How does an antibody grip a surface where acidic and basic side chains sit right beside greasy ones? This site on a PaaI family thioesterase from Campylobacterales mixes all three across helices and loops. A binder has to cover the nonpolar parts while compensating the polar groups for the water they lose.

The target sequence is: MGLKEKTHINIIELFTKLLGEKIRDFTLPPPSFEMMQCEIIDFNEAEKSLITKLPVLEQWQNPYGTMQGGMINAAIDNAVGPLSMLVAAPNMTRTIETKLIKAITMDIGFIYVKAKLAEEKKRRLTFEVEVVDENGVVYASSRVVNFIL

The starting antibody Fv is: VH: EVQLQESGPSLVKPSQTLSLTCSVTGDSSKIDQVSWIRKFPGNKLEYMGYIAGKDFTNYHPSLKSRISITRDTSKNQYYLQLNSVTTEDTATYYCASFTGEVWGAGTTVTVSS VL: DIVLTQSPATLSVTPGDSVSLSCRASQSIRTMLHWYQQKSHESPRLLIKYASESLSGIPSRFSGSGSGTDFTLSINSVETEDFGMYFCQQTLYEPKTFGGGTKLEIK

Predicted complex (target, then binder):
Amino acid sequence: MGLKEKTHINIIELFTKLLGEKIRDFTLPPPSFEMMQCEIIDFNEAEKSLITKLPVLEQWQNPYGTMQGGMINAAIDNAVGPLSMLVAAPNMTRTIETKLIKAITMDIGFIYVKAKLAEEKKRRLTFEVEVVDENGVVYASSRVVNFIL
Amino acid sequence: EVQLQESGPSLVKPSQTLSLTCSVTGDSSKIDQVSWIRKFPGNKLEYMGYIAGKDFTNYHPSLKSRISITRDTSKNQYYLQLNSVTTEDTATYYCASFTGEVWGAGTTVTVSS
Amino acid sequence: DIVLTQSPATLSVTPGDSVSLSCRASQSIRTMLHWYQQKSHESPRLLIKYASESLSGIPSRFSGSGSGTDFTLSINSVETEDFGMYFCQQTLYEPKTFGGGTKLEIK
């Protein structure tokens, strides 16, 4: 099944299993995740990877009709955040280093953010991220570093 | 200890709106996410949707165009509204905690002219 | 939608028998499978969560196993109060779905 046809995963249910009664200490789904209309469509616990799907919305466009770089980073962090909570101790984003490879336009429809935990050393987590279309064409790549609290 | 109870009409005419209330009593601080589930004649269960977080809702796709789940936290009540009902909406309706650990007693709604 | 197929549709047993109820998913749902019991005129009761996790207040004769697509609810030494309907539910993919149920009845 290609990226376009994947069913979406219930983020609240994943975190309910992880957090139990402590889930009440969090706002889920996270408001930024909801605002960007993100859906988790894949989670691989063994490979420590996660894929989100989100639409390319008009309100995120720059004057040239392409997705604002800052909004691309928000989409990236909305994939790394859930993944990091599922595969590591409580942690927070320290850096996001993104290369914008191809312009993201509304005619793409949906983008897919593929994140994986590439390295864990002591309290430092390094994630590798790609932003792709339904055919796997890469539009952005990112290296995200989080720090365990 | 927390309890859920559904209330509302037992008979609704086709094309009307079905409105149900789920009241939370006891230790209501343990309930902040509520699901609605219905059981059709013939023992088929359908998960209708839920409300969570900052009034985030998620609905079964077949119901999305006519369902609304809301809440009033000051009254510890959750509401189900289902528009444009047909006889196929005849079922026993339950509210439950999101985890399924606490259920209301259920209320049977018949849709008939 | 994820389809859950429960078998058998009906199990006729004598109290004291041990039984197994099957639930099969149309694609992997990992361990996000839950078992409910519903007796006549009662609401559903959660027996097992996450395929195999027990709950407080549920008799130890109920146990669950499986992952991926194949899941089993086992009842060791059925008691008279156990007769009724049993449903599996998956919660990994939206929409959440239930199986068609297995009726456990007295022989």

All structures and binding effects here come from computer modelling, not from experiment. Numbering runs sequentially along each chain and follows no antibody scheme. Binder residues are labelled heavy-chain or light-chain, and all other numbered residues are the target's.

At the start, the light chain meets the target's loop from Thr7 to Asn10 and the helical residues Glu13 and Lys17. The heavy chain covers Ile12 and reaches Arg24, Thr27, Pro29 and Glu34. Each candidate is built on and compared with the parent sequence, meaning the best design up to that point.

The first candidate, light-chain T91V in CDR-L3, comes out ahead in the prediction. Threonine hydrogen-bonds to Glu13, while the similarly sized valine only rests against it. Light-chain Lys96, already the salt-bridge partner of Glu13, now lies closer along that side chain, which may make the hydroxyl dispensable. The valine is carried forward.

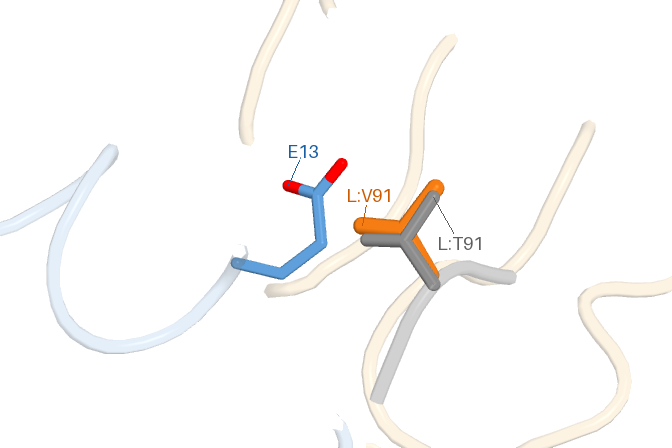
Light-chain T91V beside target Glu13, with the old side chain in gray, the new one in orange and target residues in blue. The close-ups each come from a single predicted structure, whose polar contacts are dashed; the description keeps to bonds found in a majority of the models.

Pairing heavy-chain F56Y in CDR-H2 with light-chain E94D in CDR-L3 has a positive predicted effect. Tyrosine lies against Pro29 and Glu34 just as phenylalanine does. The shorter aspartate keeps the backbone hydrogen bond to His8 and the bond to Asn10, and adds further contact with His8, while heavy-chain Tyr50 gains a hydrogen bond to Asn10. A snugger fit to the loop is plausible, although neither substitution is tested alone. Both enter the parent sequence.

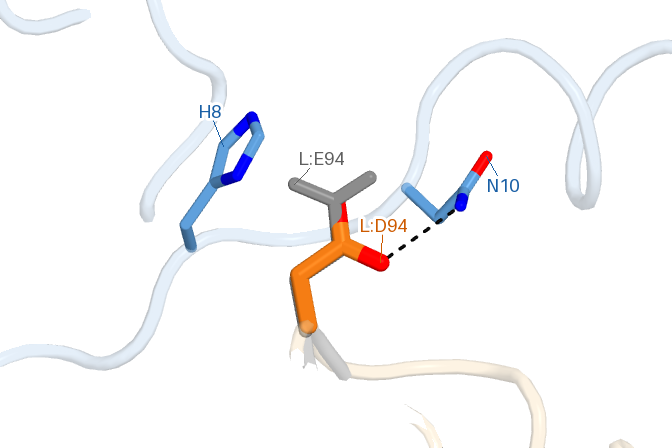
Light-chain E94D with target His8 and Asn10.

Light-chain L92S, in CDR-L3, underperforms in silico. Serine preserves the backbone pairing with Asn10 and even adds a hydrogen bond to the His8 backbone. However, light-chain Asp94 loses its own backbone bond to His8, and light-chain Tyr93 shifts from Ile9 toward His8. The new bond seems to come at the expense of the neighbors' alignment, so leucine stays.

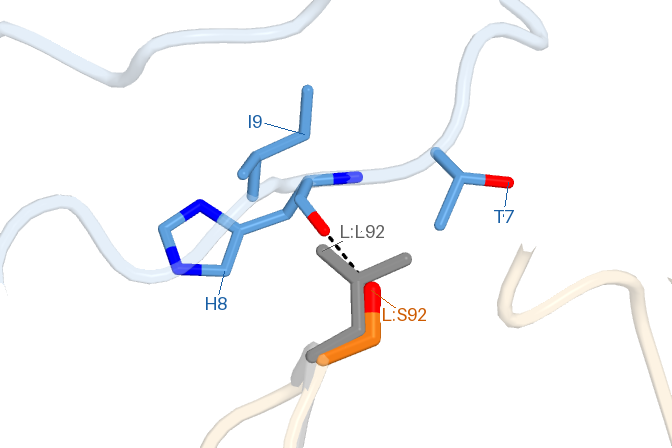
Light-chain L92S near target Thr7, His8 and Ile9, with the old binder laid onto the new pose.

A candidate combining heavy-chain G53Q and K54R in CDR-H2 with light-chain M32Y in CDR-L1 outperforms the parent sequence in silico. Where glycine only grazes Leu28, glutamine hydrogen-bonds to the Phe26 backbone and leans on Thr27. Arginine trades lysine's contact with Thr27 for Pro31. In the light chain, methionine's contacts with Glu13 and Lys17 give way to a ring against Leu14 and Lys17, a reasonable match for their hydrocarbon portions. The credit cannot be divided, and all three are kept.

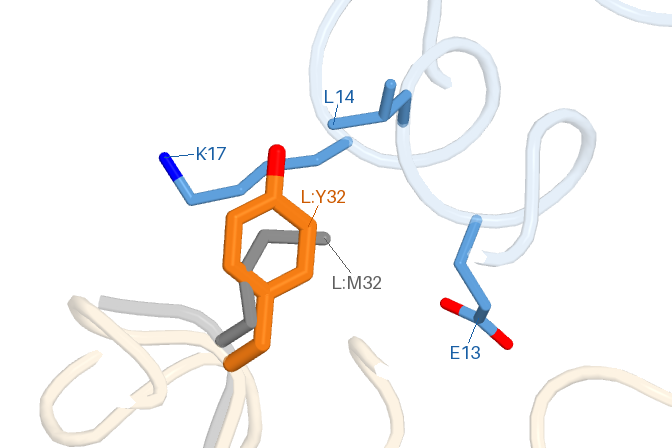
Light-chain M32Y with target Glu13, Leu14 and Lys17.

Light-chain Y50L in CDR-L2, together with light-chain D94Y, is predicted to be very harmful. The model cannot place this binder reliably, so only the old contacts offer clues. Light-chain Tyr50 hydrogen-bonds to Glu13 and the Lys17 backbone, which a leucine side chain cannot do. A bulky ring replacing the aspartate may also crowd His8 and Asn10. Neither substitution is retained.

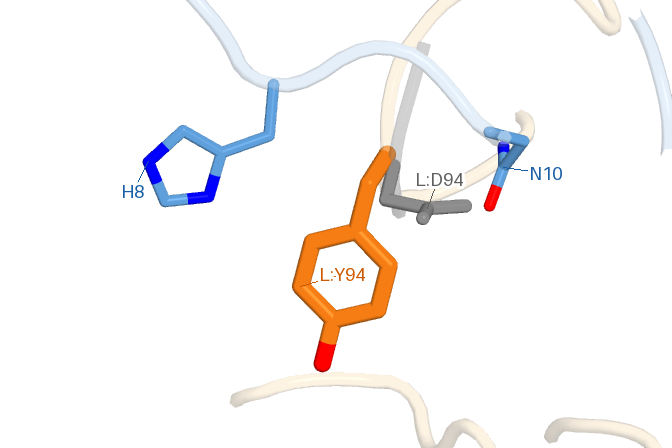
Light-chain D94Y with target His8 and Asn10.

With heavy-chain Y56K and light-chain Y50D and Y93Q, the next candidate comes out far behind in the prediction. Lysine makes a salt bridge with Glu34, and glutamine hydrogen-bonds to Thr7 while giving up Ile9. The aspartate still touches Lys17, but it loses tyrosine's hydrogen bonds and brings negative charge toward Glu13, a possible source of repulsion. Heavy-chain Tyr50 also leaves Ile12. The new polar contacts apparently cannot cover these losses, and the parent sequence stands.

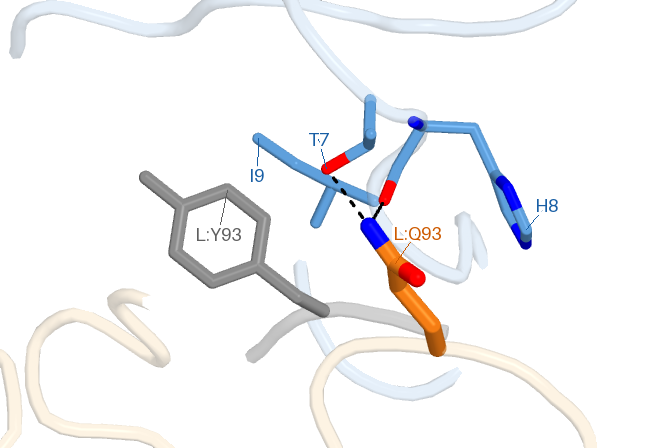
Light-chain Y93Q with target Thr7, His8 and Ile9.

Heavy-chain D32N, in CDR-H1, is predicted to be harmless but brings no gain. Neither the acid nor the amide holds a lasting contact with the target here. Heavy-chain Lys30 loses its backbone hydrogen bond to Arg24 at no apparent cost. Aspartate remains.

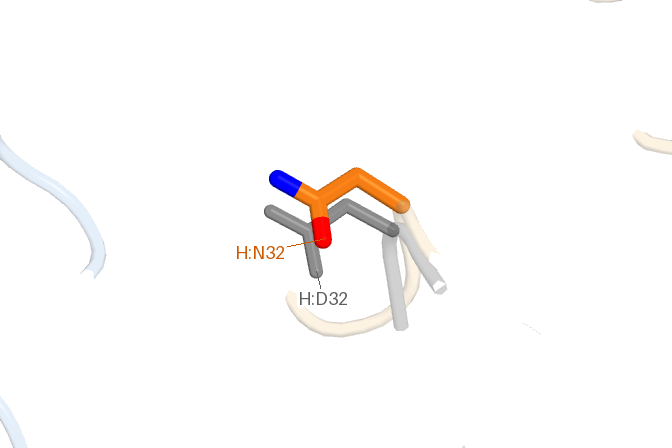
Heavy-chain D32N, with no target residue close enough to be drawn.

For heavy-chain F98M in CDR-H3 plus light-chain K96T in CDR-L3, the predicted effect is negative. Methionine still reaches Ile12 and Glu13, as phenylalanine does. Threonine, short and neutral, gives up the salt bridge to Glu13 and merely brushes Asn10, and light-chain Tyr50 loses its hydrogen bond to Glu13 too. Depriving that carboxylate of partners is a likely cost, though the missing ring may also matter. The pair is dropped.

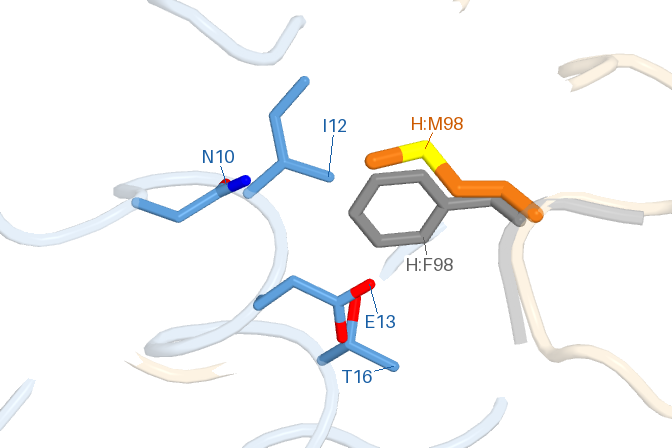
Heavy-chain F98M among target Asn10, Ile12, Glu13 and Thr16.

Light-chain Y93H in CDR-L3 comes out level in the prediction. Histidine stays against Thr7 and hydrogen-bonds to it, as light-chain Gln27 now does, but tyrosine's contact with Ile9 disappears. This looks like an even trade of nonpolar contact for polar bonding, and the parent sequence keeps its tyrosine.

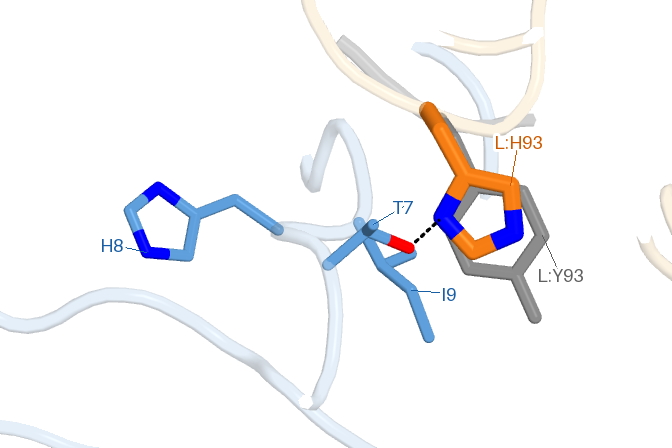
Light-chain Y93H with target Thr7, His8 and Ile9.

Heavy-chain F98L with light-chain D94L underperforms by a wide margin in silico. The heavy-chain leucine hardly reaches Ile12 and no longer meets Glu13. The light-chain leucine preserves the backbone bond to His8 but sits against Asn10 without aspartate's hydrogen bond. Looser packing and a less satisfied amide could both contribute, and neither substitution goes forward.

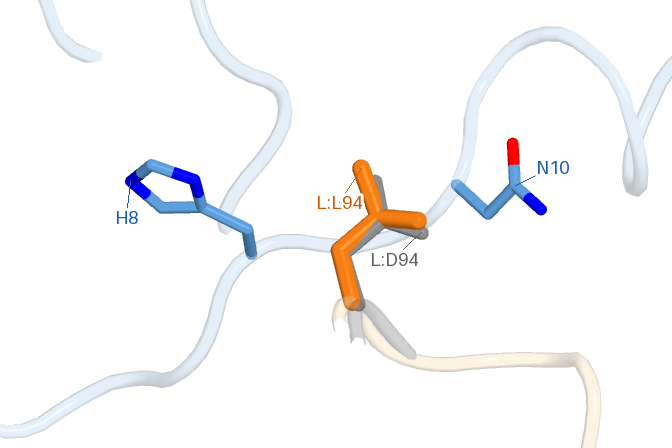
Light-chain D94L with target His8 and Asn10.

The predicted effect of heavy-chain A52V, in CDR-H2, is neutral. Alanine sits at the fringe of Ile12 and Leu28, and the larger valine makes fuller contact with Ile12. Heavy-chain Tyr50 and Phe98 already cover that residue, so there may be little left to gain. Alanine stays.

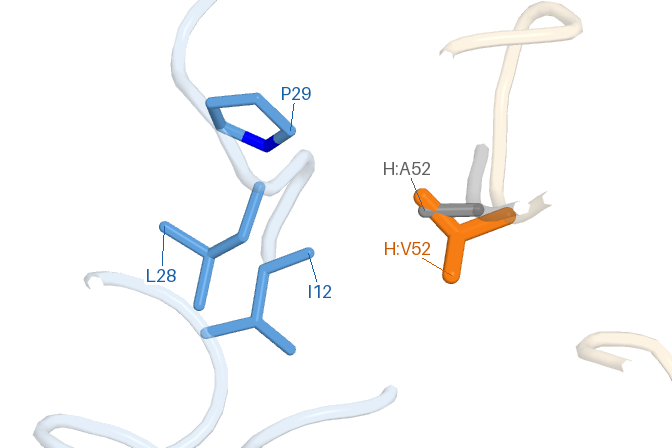
Heavy-chain A52V with target Ile12, Leu28 and Pro29.

Combining heavy-chain F98R with light-chain V91H and D94S is predicted to be severely harmful. No dependable bound arrangement emerges, so the new contacts are unknown. Arginine would put a charge where phenylalanine covers Ile12, histidine would add bulk where valine meets Glu13, and serine might fall short of Asn10. Any of these could be responsible, and all are discarded.

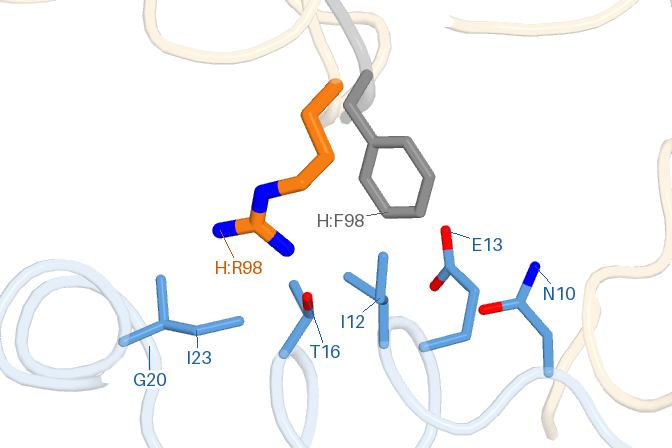
Heavy-chain F98R laid onto the earlier design's pose, near target residues including Ile12, Glu13 and Thr16.

On its own, heavy-chain F98V comes out behind in the prediction. Valine loses Ile12 and only skims Glu13, and a new salt bridge from light-chain Arg30 to Glu45 does not make up the difference. This isolated substitution suggests that the position needs reach as well as hydrophobicity. Phenylalanine is retained.

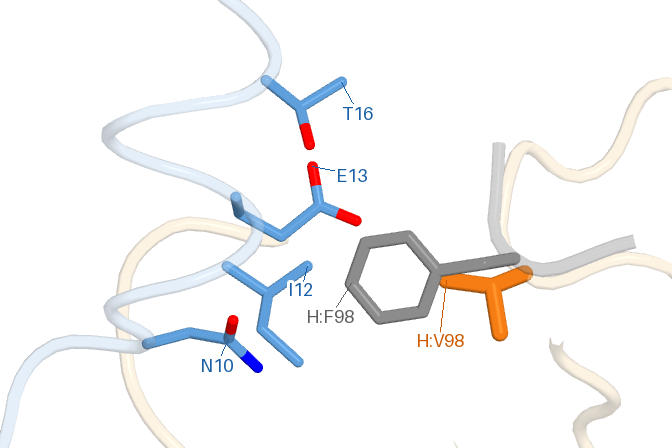
Heavy-chain F98V among target Asn10, Ile12, Glu13 and Thr16.

Light-chain R30S and T31D, neighbors in CDR-L1, are together predicted to be helpful. Serine abandons arginine's contacts with Phe43, but aspartate turns threonine's glancing contact with Lys17 into a salt bridge. Across the interface, the previously idle heavy-chain Asp32 now pairs with Arg24. Better charge matching plausibly outweighs the loss of Phe43, and both substitutions join the parent sequence.

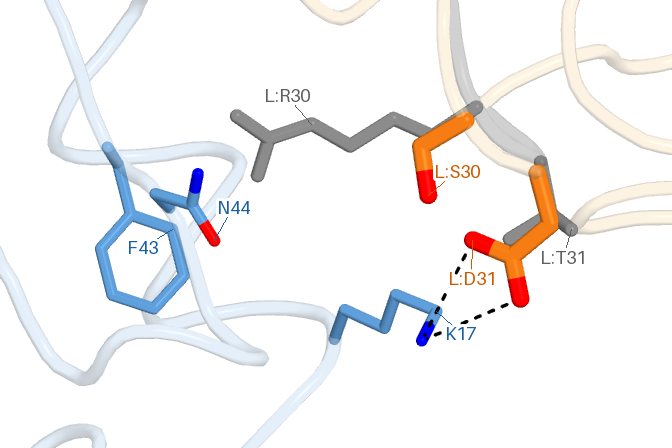
Light-chain R30S and T31D with target Lys17, Phe43 and Asn44.

Heavy-chain Y56H with light-chain V91T performs about the same as the parent sequence in silico. Histidine stays on Pro29 and now hydrogen-bonds to Glu34, threonine restores its original bond to Glu13, and heavy-chain Tyr50 bonds to Asn10. Since valine is favored in the first candidate, the substitutions may offset each other, or that preference may have faded in the new surroundings. Neither is adopted.

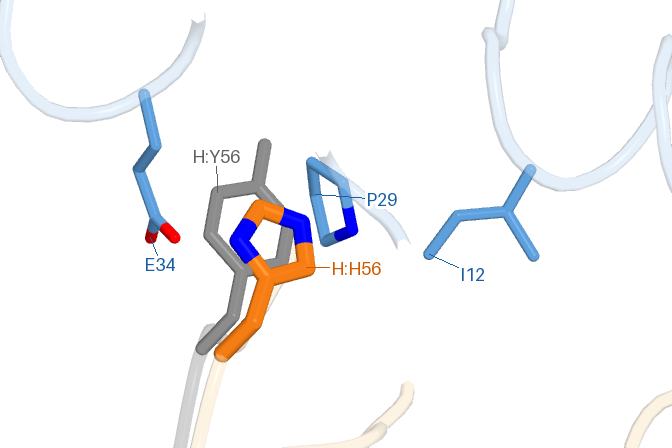
Heavy-chain Y56H with target Ile12, Pro29 and Glu34.

The best design overall carries heavy-chain G53Q, K54R and F56Y with light-chain R30S, T31D, M32Y, T91V and E94D. It comes out far ahead of the start in the prediction, with a confidently modelled interface.

Its sequence is: VH: EVQLQESGPSLVKPSQTLSLTCSVTGDSSKIDQVSWIRKFPGNKLEYMGYIAQRDYTNYHPSLKSRISITRDTSKNQYYLQLNSVTTEDTATYYCASFTGEVWGAGTTVTVSS VL: DIVLTQSPATLSVTPGDSVSLSCRASQSISDYLHWYQQKSHESPRLLIKYASESLSGIPSRFSGSGSGTDFTLSINSVETEDFGMYFCQQVLYDPKTFGGGTKLEIK

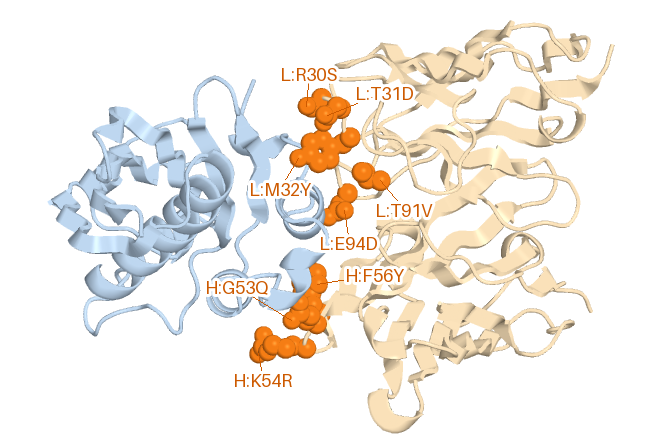
The final complex, with the target in pale blue, the binder in pale orange and side chains that differ from the start as orange spheres.

The predictions favor a binder that covers Ile12 and surrounds Glu13 while still giving its carboxylate polar partners. Aromatic heavy-chain Tyr50 and Phe98 and compact light-chain Val91 supply the cover, while light-chain Lys96 and Tyr50 supply a positive charge and a hydrogen-bond donor. Along His8 and Asn10, they favor backbone pairing through light-chain Leu92 and Asp94, with the short acid also bonding to Asn10.

Farther out, the evidence comes from grouped substitutions and final contacts. It points to matched charges, with light-chain Asp31 facing Lys17, heavy-chain Asp32 facing Arg24 and heavy-chain Arg54 facing Glu34. Rings suit light-chain position 32 over Leu14 and heavy-chain position 56 over Pro29, and heavy-chain Gln53 reaches the Phe26 backbone.

The clearest things to avoid are shrinking heavy-chain Phe98 to valine and light-chain Leu92 to serine. Candidates that replace light-chain Tyr50, Asp94 or Lys96 also fall behind, though always with other substitutions present. An extra hydrogen bond or salt bridge is not predicted to pay when the central contacts are disturbed along the way.